Student: The target is a bacterial carboxymuconolactone decarboxylase-like domain-containing protein: MDKHDSELPKTFVAFSDRFPELQEAHQQLGKALADAGPLDEKSRALVKLGVCVGAGRESALKSHVRRSLELGLTREEIEHALVLGMNSIGFPATVAAWQWAQEALSQK

The starting design is a 68-residue minibinder: SKLTREDRLIRRFVKFAHRNYPELAKVNIDSEANAPKIARVIYFKLDDYYFKSPESVERLIRRYLRRR

A model of the two together, with the target as the first chain:
Amino acid sequence: MDKHDSELPKTFVAFSDRFPELQEAHQQLGKALADAGPLDEKSRALVKLGVCVGAGRESALKSHVRRSLELGLTREEIEHALVLGMNSIGFPATVAAWQWAQEALSQK
Amino acid sequence: SKLTREDRLIRRFVKFAHRNYPELAKVNIDSEANAPKIARVIYFKLDDYYFKSPESVERLIRRYLRRR
């Protein structure tokens, strides 16, 4: 079977075990955010990609690119979302995020 | 029980999904046969920056059910 039996980052698992009420509250917040307005799953995913570009977080961006692919967003749609905010966050930050995304877009 | 920390976390996600999503209200969350449906709700409906894919969540659910 799988030689590495953990499917989740060890720090996430450890934090969630240490602060279970915070982890559950975070889940409740996620549901409330999804329910707060009319955007469908694909639209919300594209917004989250833009947020991850602005936040400059490599692992979060890669995770959201993978999630976007699983939702059926095309490479073109994903890349458009990645670059859309360039005039707000700048060229270097946008290029960095685009480079990180290429790993997820090229290989699963 | 012999559940790891990861197994206990997955149990929490499964129970949360069962309580909060109508599409799972009548689903037997203790049956491996329902793991794919439960996994898709968890993966697509919960903010899960940490989950790799629906298939990964499904494997975690099946493992937790077998170990408990």
């Amino acid at each position: 079977m799988d030689k590495h039996d953990s499917e989740l980052p060890k720090t996430f698992v450890a934090f969630s075990d240490r602060f279970p009420e915070l982890q559950e509250a975070h889940q409740q917040l996620g549901k409330a955010l999804a329910d707060a307005g009319p955007l469908d799953e694909k639209s919300r995913a594209l917004v989250k990609l833009g947020v991850c570009v602005g936040a400059g977080r490599e692992s979060a961006l890669k995770s959201h690119v993978r999630r976007s692919l699983e939702l059926g967003l095309t490479r073109e749609e994903i890349e458009h979302a990645l670059v859309l905010g360039m005039n707000s966050i700048g060229f270097p930050a946008t290029v960095a995020a685009w480079q990180w995304a290429q790993e997820a877009l090229s290989q699963k | 029980s012999k559940l790891t920390r990861e197994d206990r976390l997955i149990r929490r996600f499964v129970k949360f999904a069962h309580r909060n999503y109508p599409e799972l209200a009548k689903v037997n969350i203790d049956s491996e046969a329902n793991a794919p449906k439960i996994a898709r709700v968890i993966y697509f409906k919960l903010d899960d920056y940490y989950f790799k894919s629906p298939e990964s969540v499904e494997r975690l659910i099946r493992r937790y059910l077998r170990r408990r």

How does it sit?

Tutor: Every structure and outcome here is predicted rather than measured. The binder's first helix lays Leu9, Phe13 and Phe16 along a surface that includes target Phe12, Val13 and Gln27. Its second helix meets target Glu41, Arg67, Glu70 and Leu71, while the following loop and third helix both reach target Leu8.

Student: What do F16A and R59K do together? Binder Phe16 rests on target Gln27 and Gln28, and binder Arg59 pairs with target Glu7.

Tutor: Predicted binding is essentially unchanged, so the start remains the incumbent, our best design so far. The alanine only grazes target Gln27 and the lysine finds no steady partner, suggesting the old contacts matter little here.

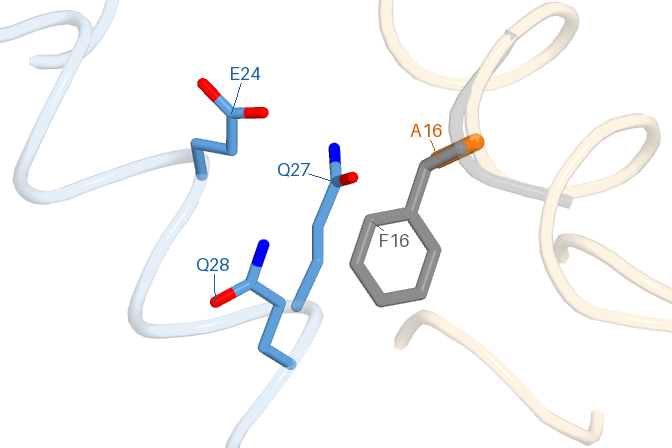
F16A beside target Glu24, Gln27 and Gln28, with the old side chain gray, the new orange and target residues blue. Throughout, dashed lines are the polar contacts of just the one model drawn; the discussion ignores those that don't recur across predictions.

Student: And S56R, where the serine hydrogen-bonds to target Glu7?

Tutor: Computed binding holds level, and the change is dropped. Arginine makes a salt bridge with the same glutamate, apparently an even trade.

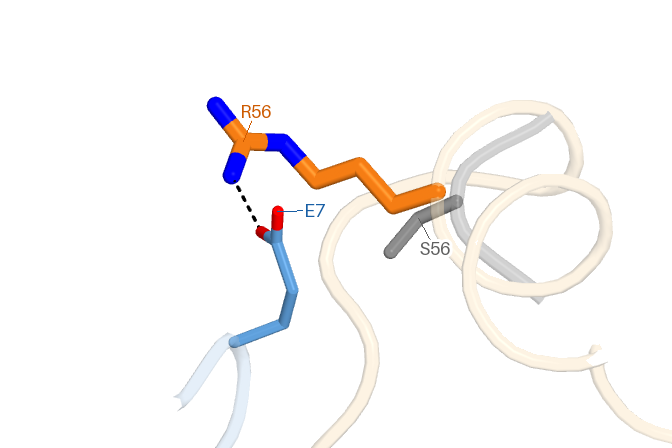
S56R beside target Glu7.

Student: Binder Tyr21 lies against target Lys31. What about Y21H?

Tutor: Predicted affinity is about the same, so the incumbent stays. Histidine also lies against that lysine, and either ring seems to serve.

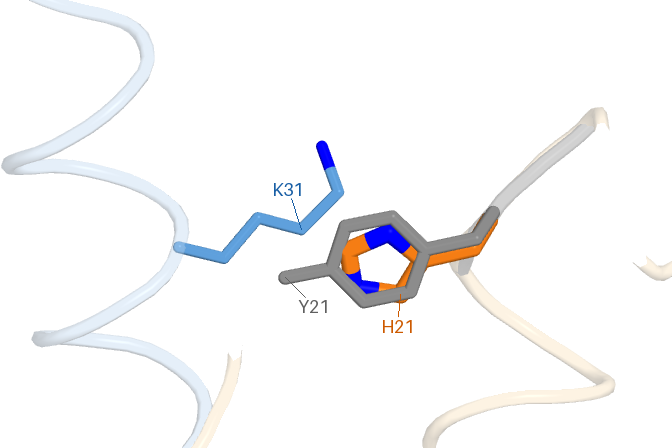
Y21H beside target Lys31.

Student: Next come R12Y and R63K. Binder Arg12 touches target Pro20 and hydrogen-bonds to target Gln23; binder Arg63 just brushes target Asp5.

Tutor: This is a better predicted binder and becomes the incumbent. Tyrosine lies across target Gln23, Glu24 and Gln27, hydrogen-bonding to the glutamate, while the lysine has no lasting contact. A ring with a polar tip may suit this polar surface, though this round cannot separate the changes.

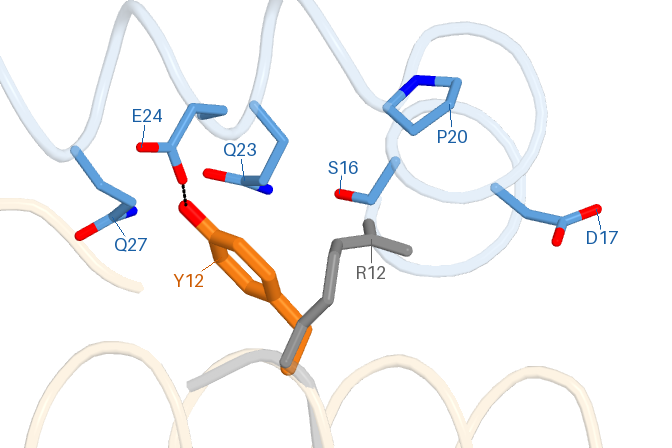
R12Y among target Pro20, Gln23, Glu24 and Gln27.

Student: What of F13H with F51L? Binder Phe13 contacts target Phe12, Gln23 and Gln27, and binder Phe51 contacts target Leu8.

Tutor: Computed binding goes down. Histidine hydrogen-bonds to target Gln27 in place of that packing, and the leucine scarcely reaches target Leu8. Lost nonpolar contact at either site could be responsible.

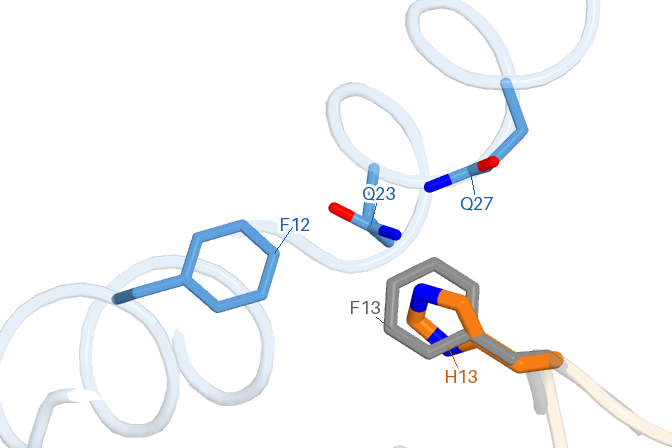
F13H near target Phe12, Gln23 and Gln27.

Student: Binder Tyr49 has a backbone hydrogen bond to target Ser63. How does Y49E fare?

Tutor: Predicted affinity increases, and the change is carried forward. Glutamate keeps that bond and settles against target Ala60. Its charge may suit a neighborhood containing target His64 and Arg67, although it forms no salt bridge.

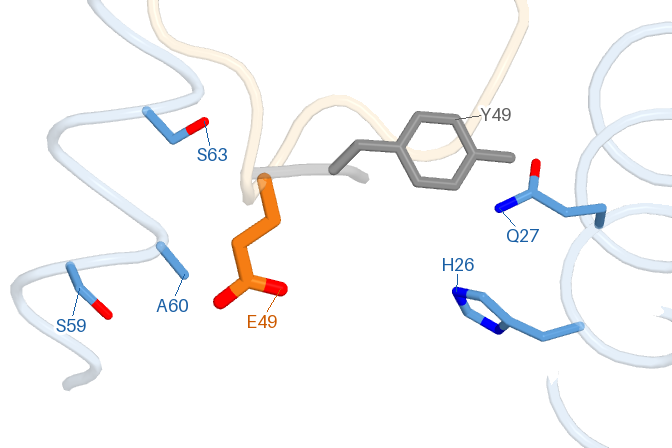
Y49E near target Ser59, Ala60 and Ser63.

Student: And F44L? The phenylalanine sits on target Glu70 and Leu71, its backbone bonded to target Arg67.

Tutor: It is superior by the score, giving a new incumbent. Leucine keeps the same contacts, so those alone don't explain it. Elsewhere, binder Arg40 and Asp47 gain salt bridges with target Glu70 and Lys48, respectively, and binder Glu55 no longer crowds the like-charged target Glu70. Perhaps the smaller side chain lets the helix seat differently.

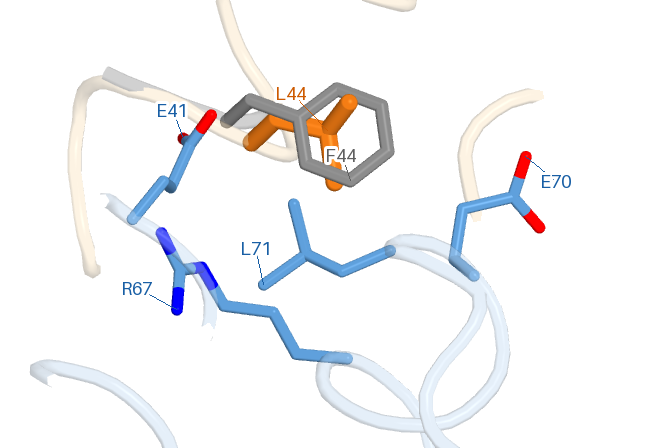
F44L near target Arg67, Glu70 and Leu71.

Student: What about E6P with F51Y? Binder Glu6 hydrogen-bonds to the backbone of target Leu8 and touches target Val13; binder Phe51 leans on that leucine.

Tutor: Predicted binding is reduced. Proline still touches the valine and tyrosine the leucine, but the hydrogen bond disappears. That loss, or proline straining the helix, is a plausible cause, though the tyrosine may contribute.

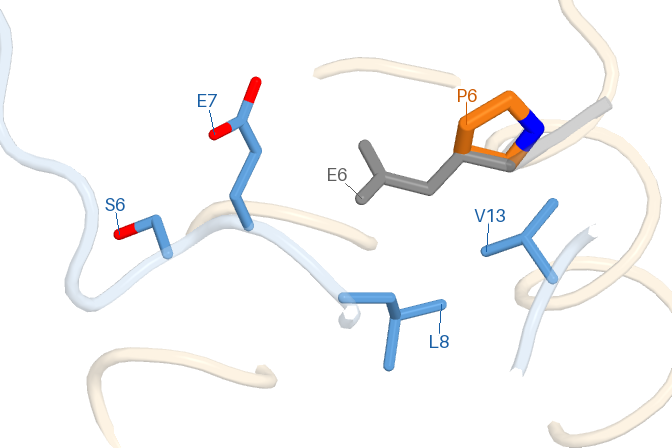
E6P near target Ser6, Glu7, Leu8 and Val13.

Student: Binder Lys45 forms a salt bridge with target Glu41. What does K45M do?

Tutor: Computed binding goes down sharply. Methionine merely skims target Gln27, and the bridge is gone. Since it is similar in length to lysine, the missing charge is the likely cause.

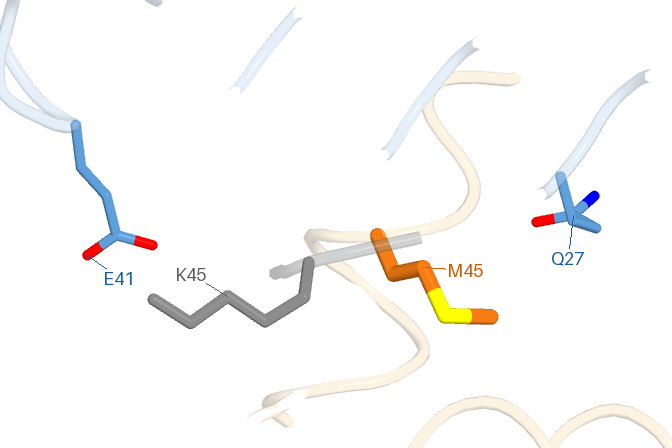
K45M with target Gln27 and Glu41.

Student: Then F13S with K45R? The phenylalanine nestles against target Phe12, Gln23 and Gln27, and the lysine pairs with target Glu41.

Tutor: That is a far poorer predicted binder. Arginine preserves the salt bridge, whereas serine offers only a hydrogen bond to target Gln27. Suspicion falls on losing the ring, but neither change is tested alone.

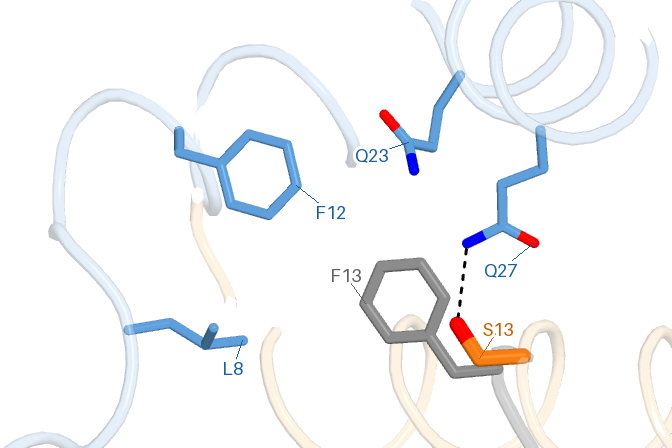
F13S near target Phe12, Gln23 and Gln27.

Student: Binder Tyr12 spans target Gln23, Glu24 and Gln27. What happens with Y12R?

Tutor: Predicted affinity decreases, even though arginine touches target Pro20, hydrogen-bonds to target Gln23 and forms a salt bridge with target Glu24. This round isolates the position, and suggests that the ring's packing is worth more than an added charge pair.

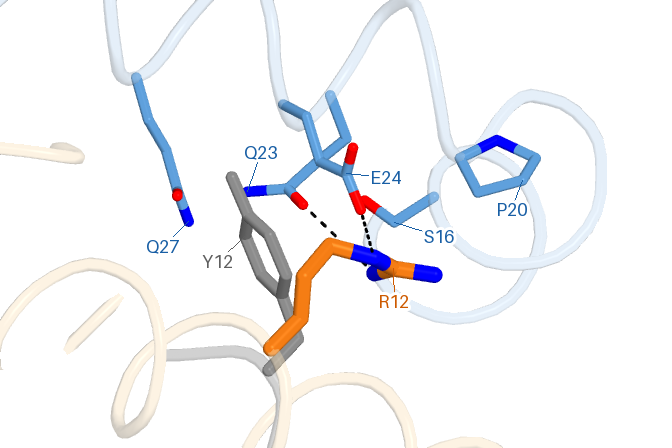
Y12R among target Pro20, Gln23, Glu24 and Gln27.

Student: How about R5N and D48L? Binder Arg5 pairs with target Asp17; binder Asp48 touches target Phe12 and hydrogen-bonds to target Gln27.

Tutor: The pair is inferior by the score. Asparagine still touches target Asp17, but both that salt bridge and the one from binder Arg8 vanish. Leucine meets target Gln27 without a hydrogen bond. Either polar loss could matter.

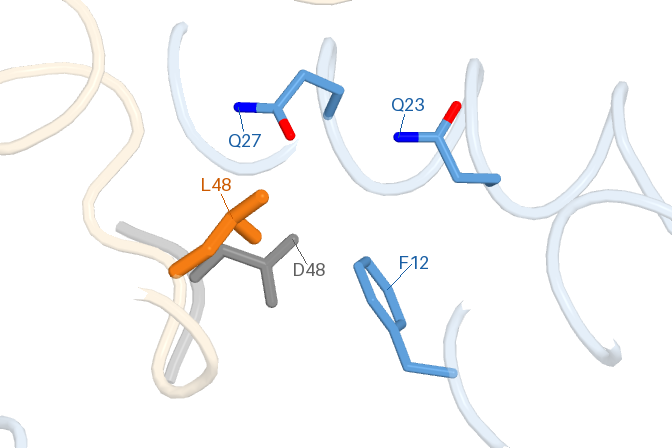
D48L near target Phe12, Gln23 and Gln27.

Student: Binder Leu46 rests against target Gln27. And L46Y?

Tutor: Predicted binding is greatly reduced. Tyrosine reaches target Phe12, His26 and Gln27 and hydrogen-bonds to target Gln23. However, binder Tyr12 loses target Gln23, and binder Arg19 loses its bridge to target Glu24. The bulkier ring may gain its contacts by displacing the first helix.

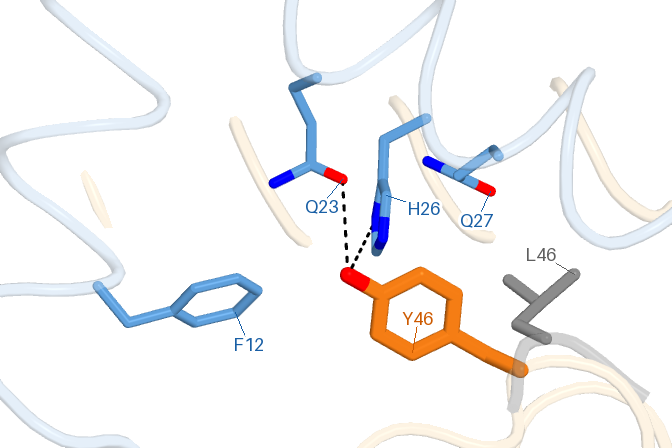
L46Y among target Phe12, Gln23, His26 and Gln27.

Student: What about Y21E with S56A? The tyrosine lies on target Lys31, and the serine hardly meets target Ser6.

Tutor: Computed binding goes down. Alanine touches target Glu7, while the new glutamate makes little contact with target Lys31 despite its opposite charge. A ring may support that lysine better, but the two effects are entangled.

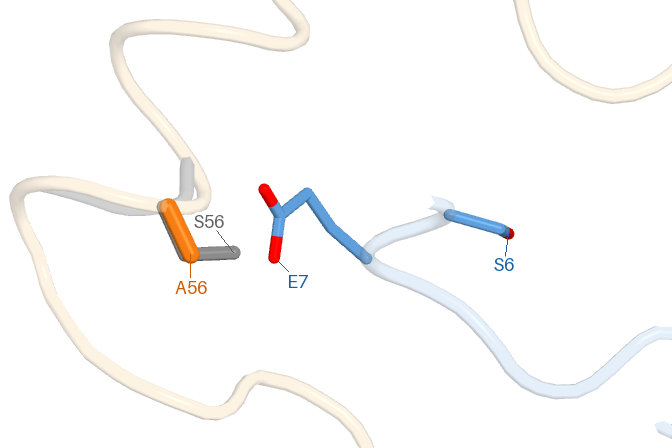
S56A beside target Ser6 and Glu7.

Student: In the incumbent, binder Glu49 touches target Ala60 and hydrogen-bonds to target His64 and, through its backbone, target Ser63. What does E49N give?

Tutor: A poorer predicted binder. Asparagine sits against target Ala60 and Ser63 with neither bond. Glutamate outranks both tyrosine and asparagine, so its combination of reach and charge probably counts.

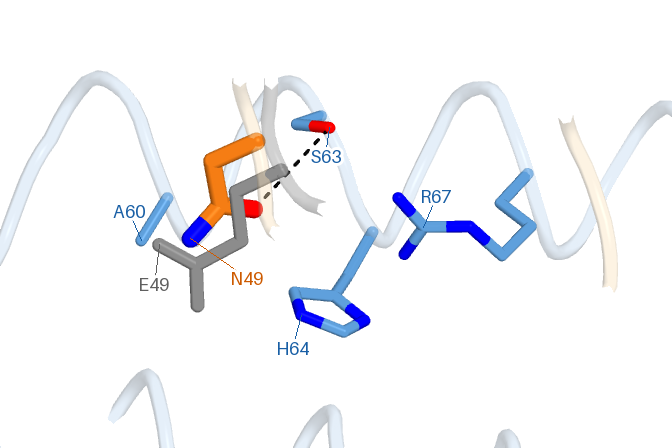
E49N near target Ala60, Ser63, His64 and Arg67.

Student: Binder Leu9 fits among target Leu8, Phe12, Val13 and Ser16. How does L9F compare?

Tutor: Predicted affinity decreases. The new ring keeps the other partners but misses target Phe12, which binder Phe13 also loses. This hydrophobic patch seems to fit leucine's shape better.

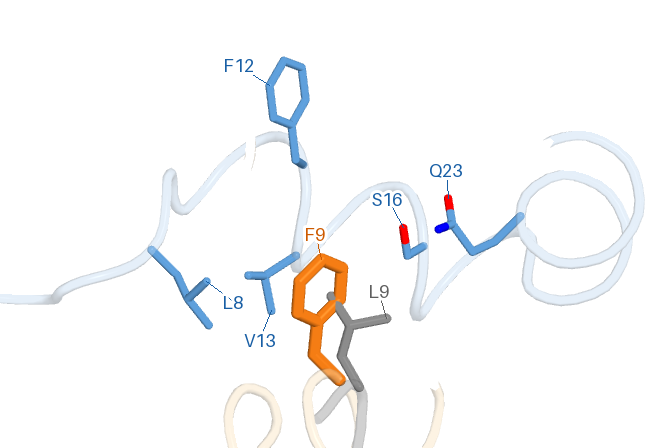
L9F among target Leu8, Phe12, Val13 and Ser16.

Student: And L44D? The leucine covers target Glu70 and Leu71, with a backbone bond to target Arg67.

Tutor: It is inferior by the score. Aspartate only brushes target Arg67, and binder Arg40 and Lys45 lose their salt bridges. A short acid is probably ill suited to covering a leucine beside a glutamate.

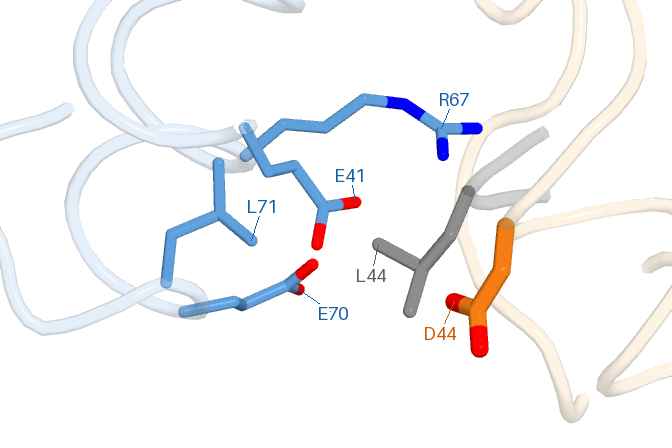
L44D near target Glu41, Arg67, Glu70 and Leu71.

Student: Which design ranks highest overall?

Tutor: The incumbent carrying R12Y, F44L, Y49E and R63K, a far better predicted binder than the start, with a confidently modelled interface: SKLTREDRLIRYFVKFAHRNYPELAKVNIDSEANAPKIARVIYLKLDDEYFKSPESVERLIRKYLRRR

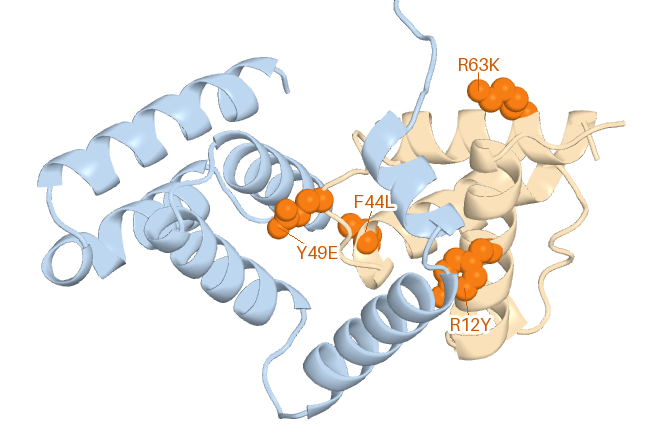
The final complex, with the target pale blue, the binder pale orange and side chains that differ from the start as orange spheres.

Student: So what does this target want from a binder?

Tutor: On the binder's first helix, the predictions favor leucine at 9, tyrosine at 12 and probably phenylalanine at 13, covering the surface around target Phe12 and Gln27. On its second helix, they favor leucines at 44 and 46, flanking a positive charge at 45 for target Glu41. In the following loop, they favor glutamate at 49, near target His64. Paired changes give weaker support for keeping binder Arg5, Glu6 and Asp48.

They disfavor larger rings at binder positions 9 and 46, an acid at 44, losing the charge at 45 and, tentatively, polar replacements at 13. Extra contacts at one position are no guarantee of better predicted binding when neighbors lose theirs.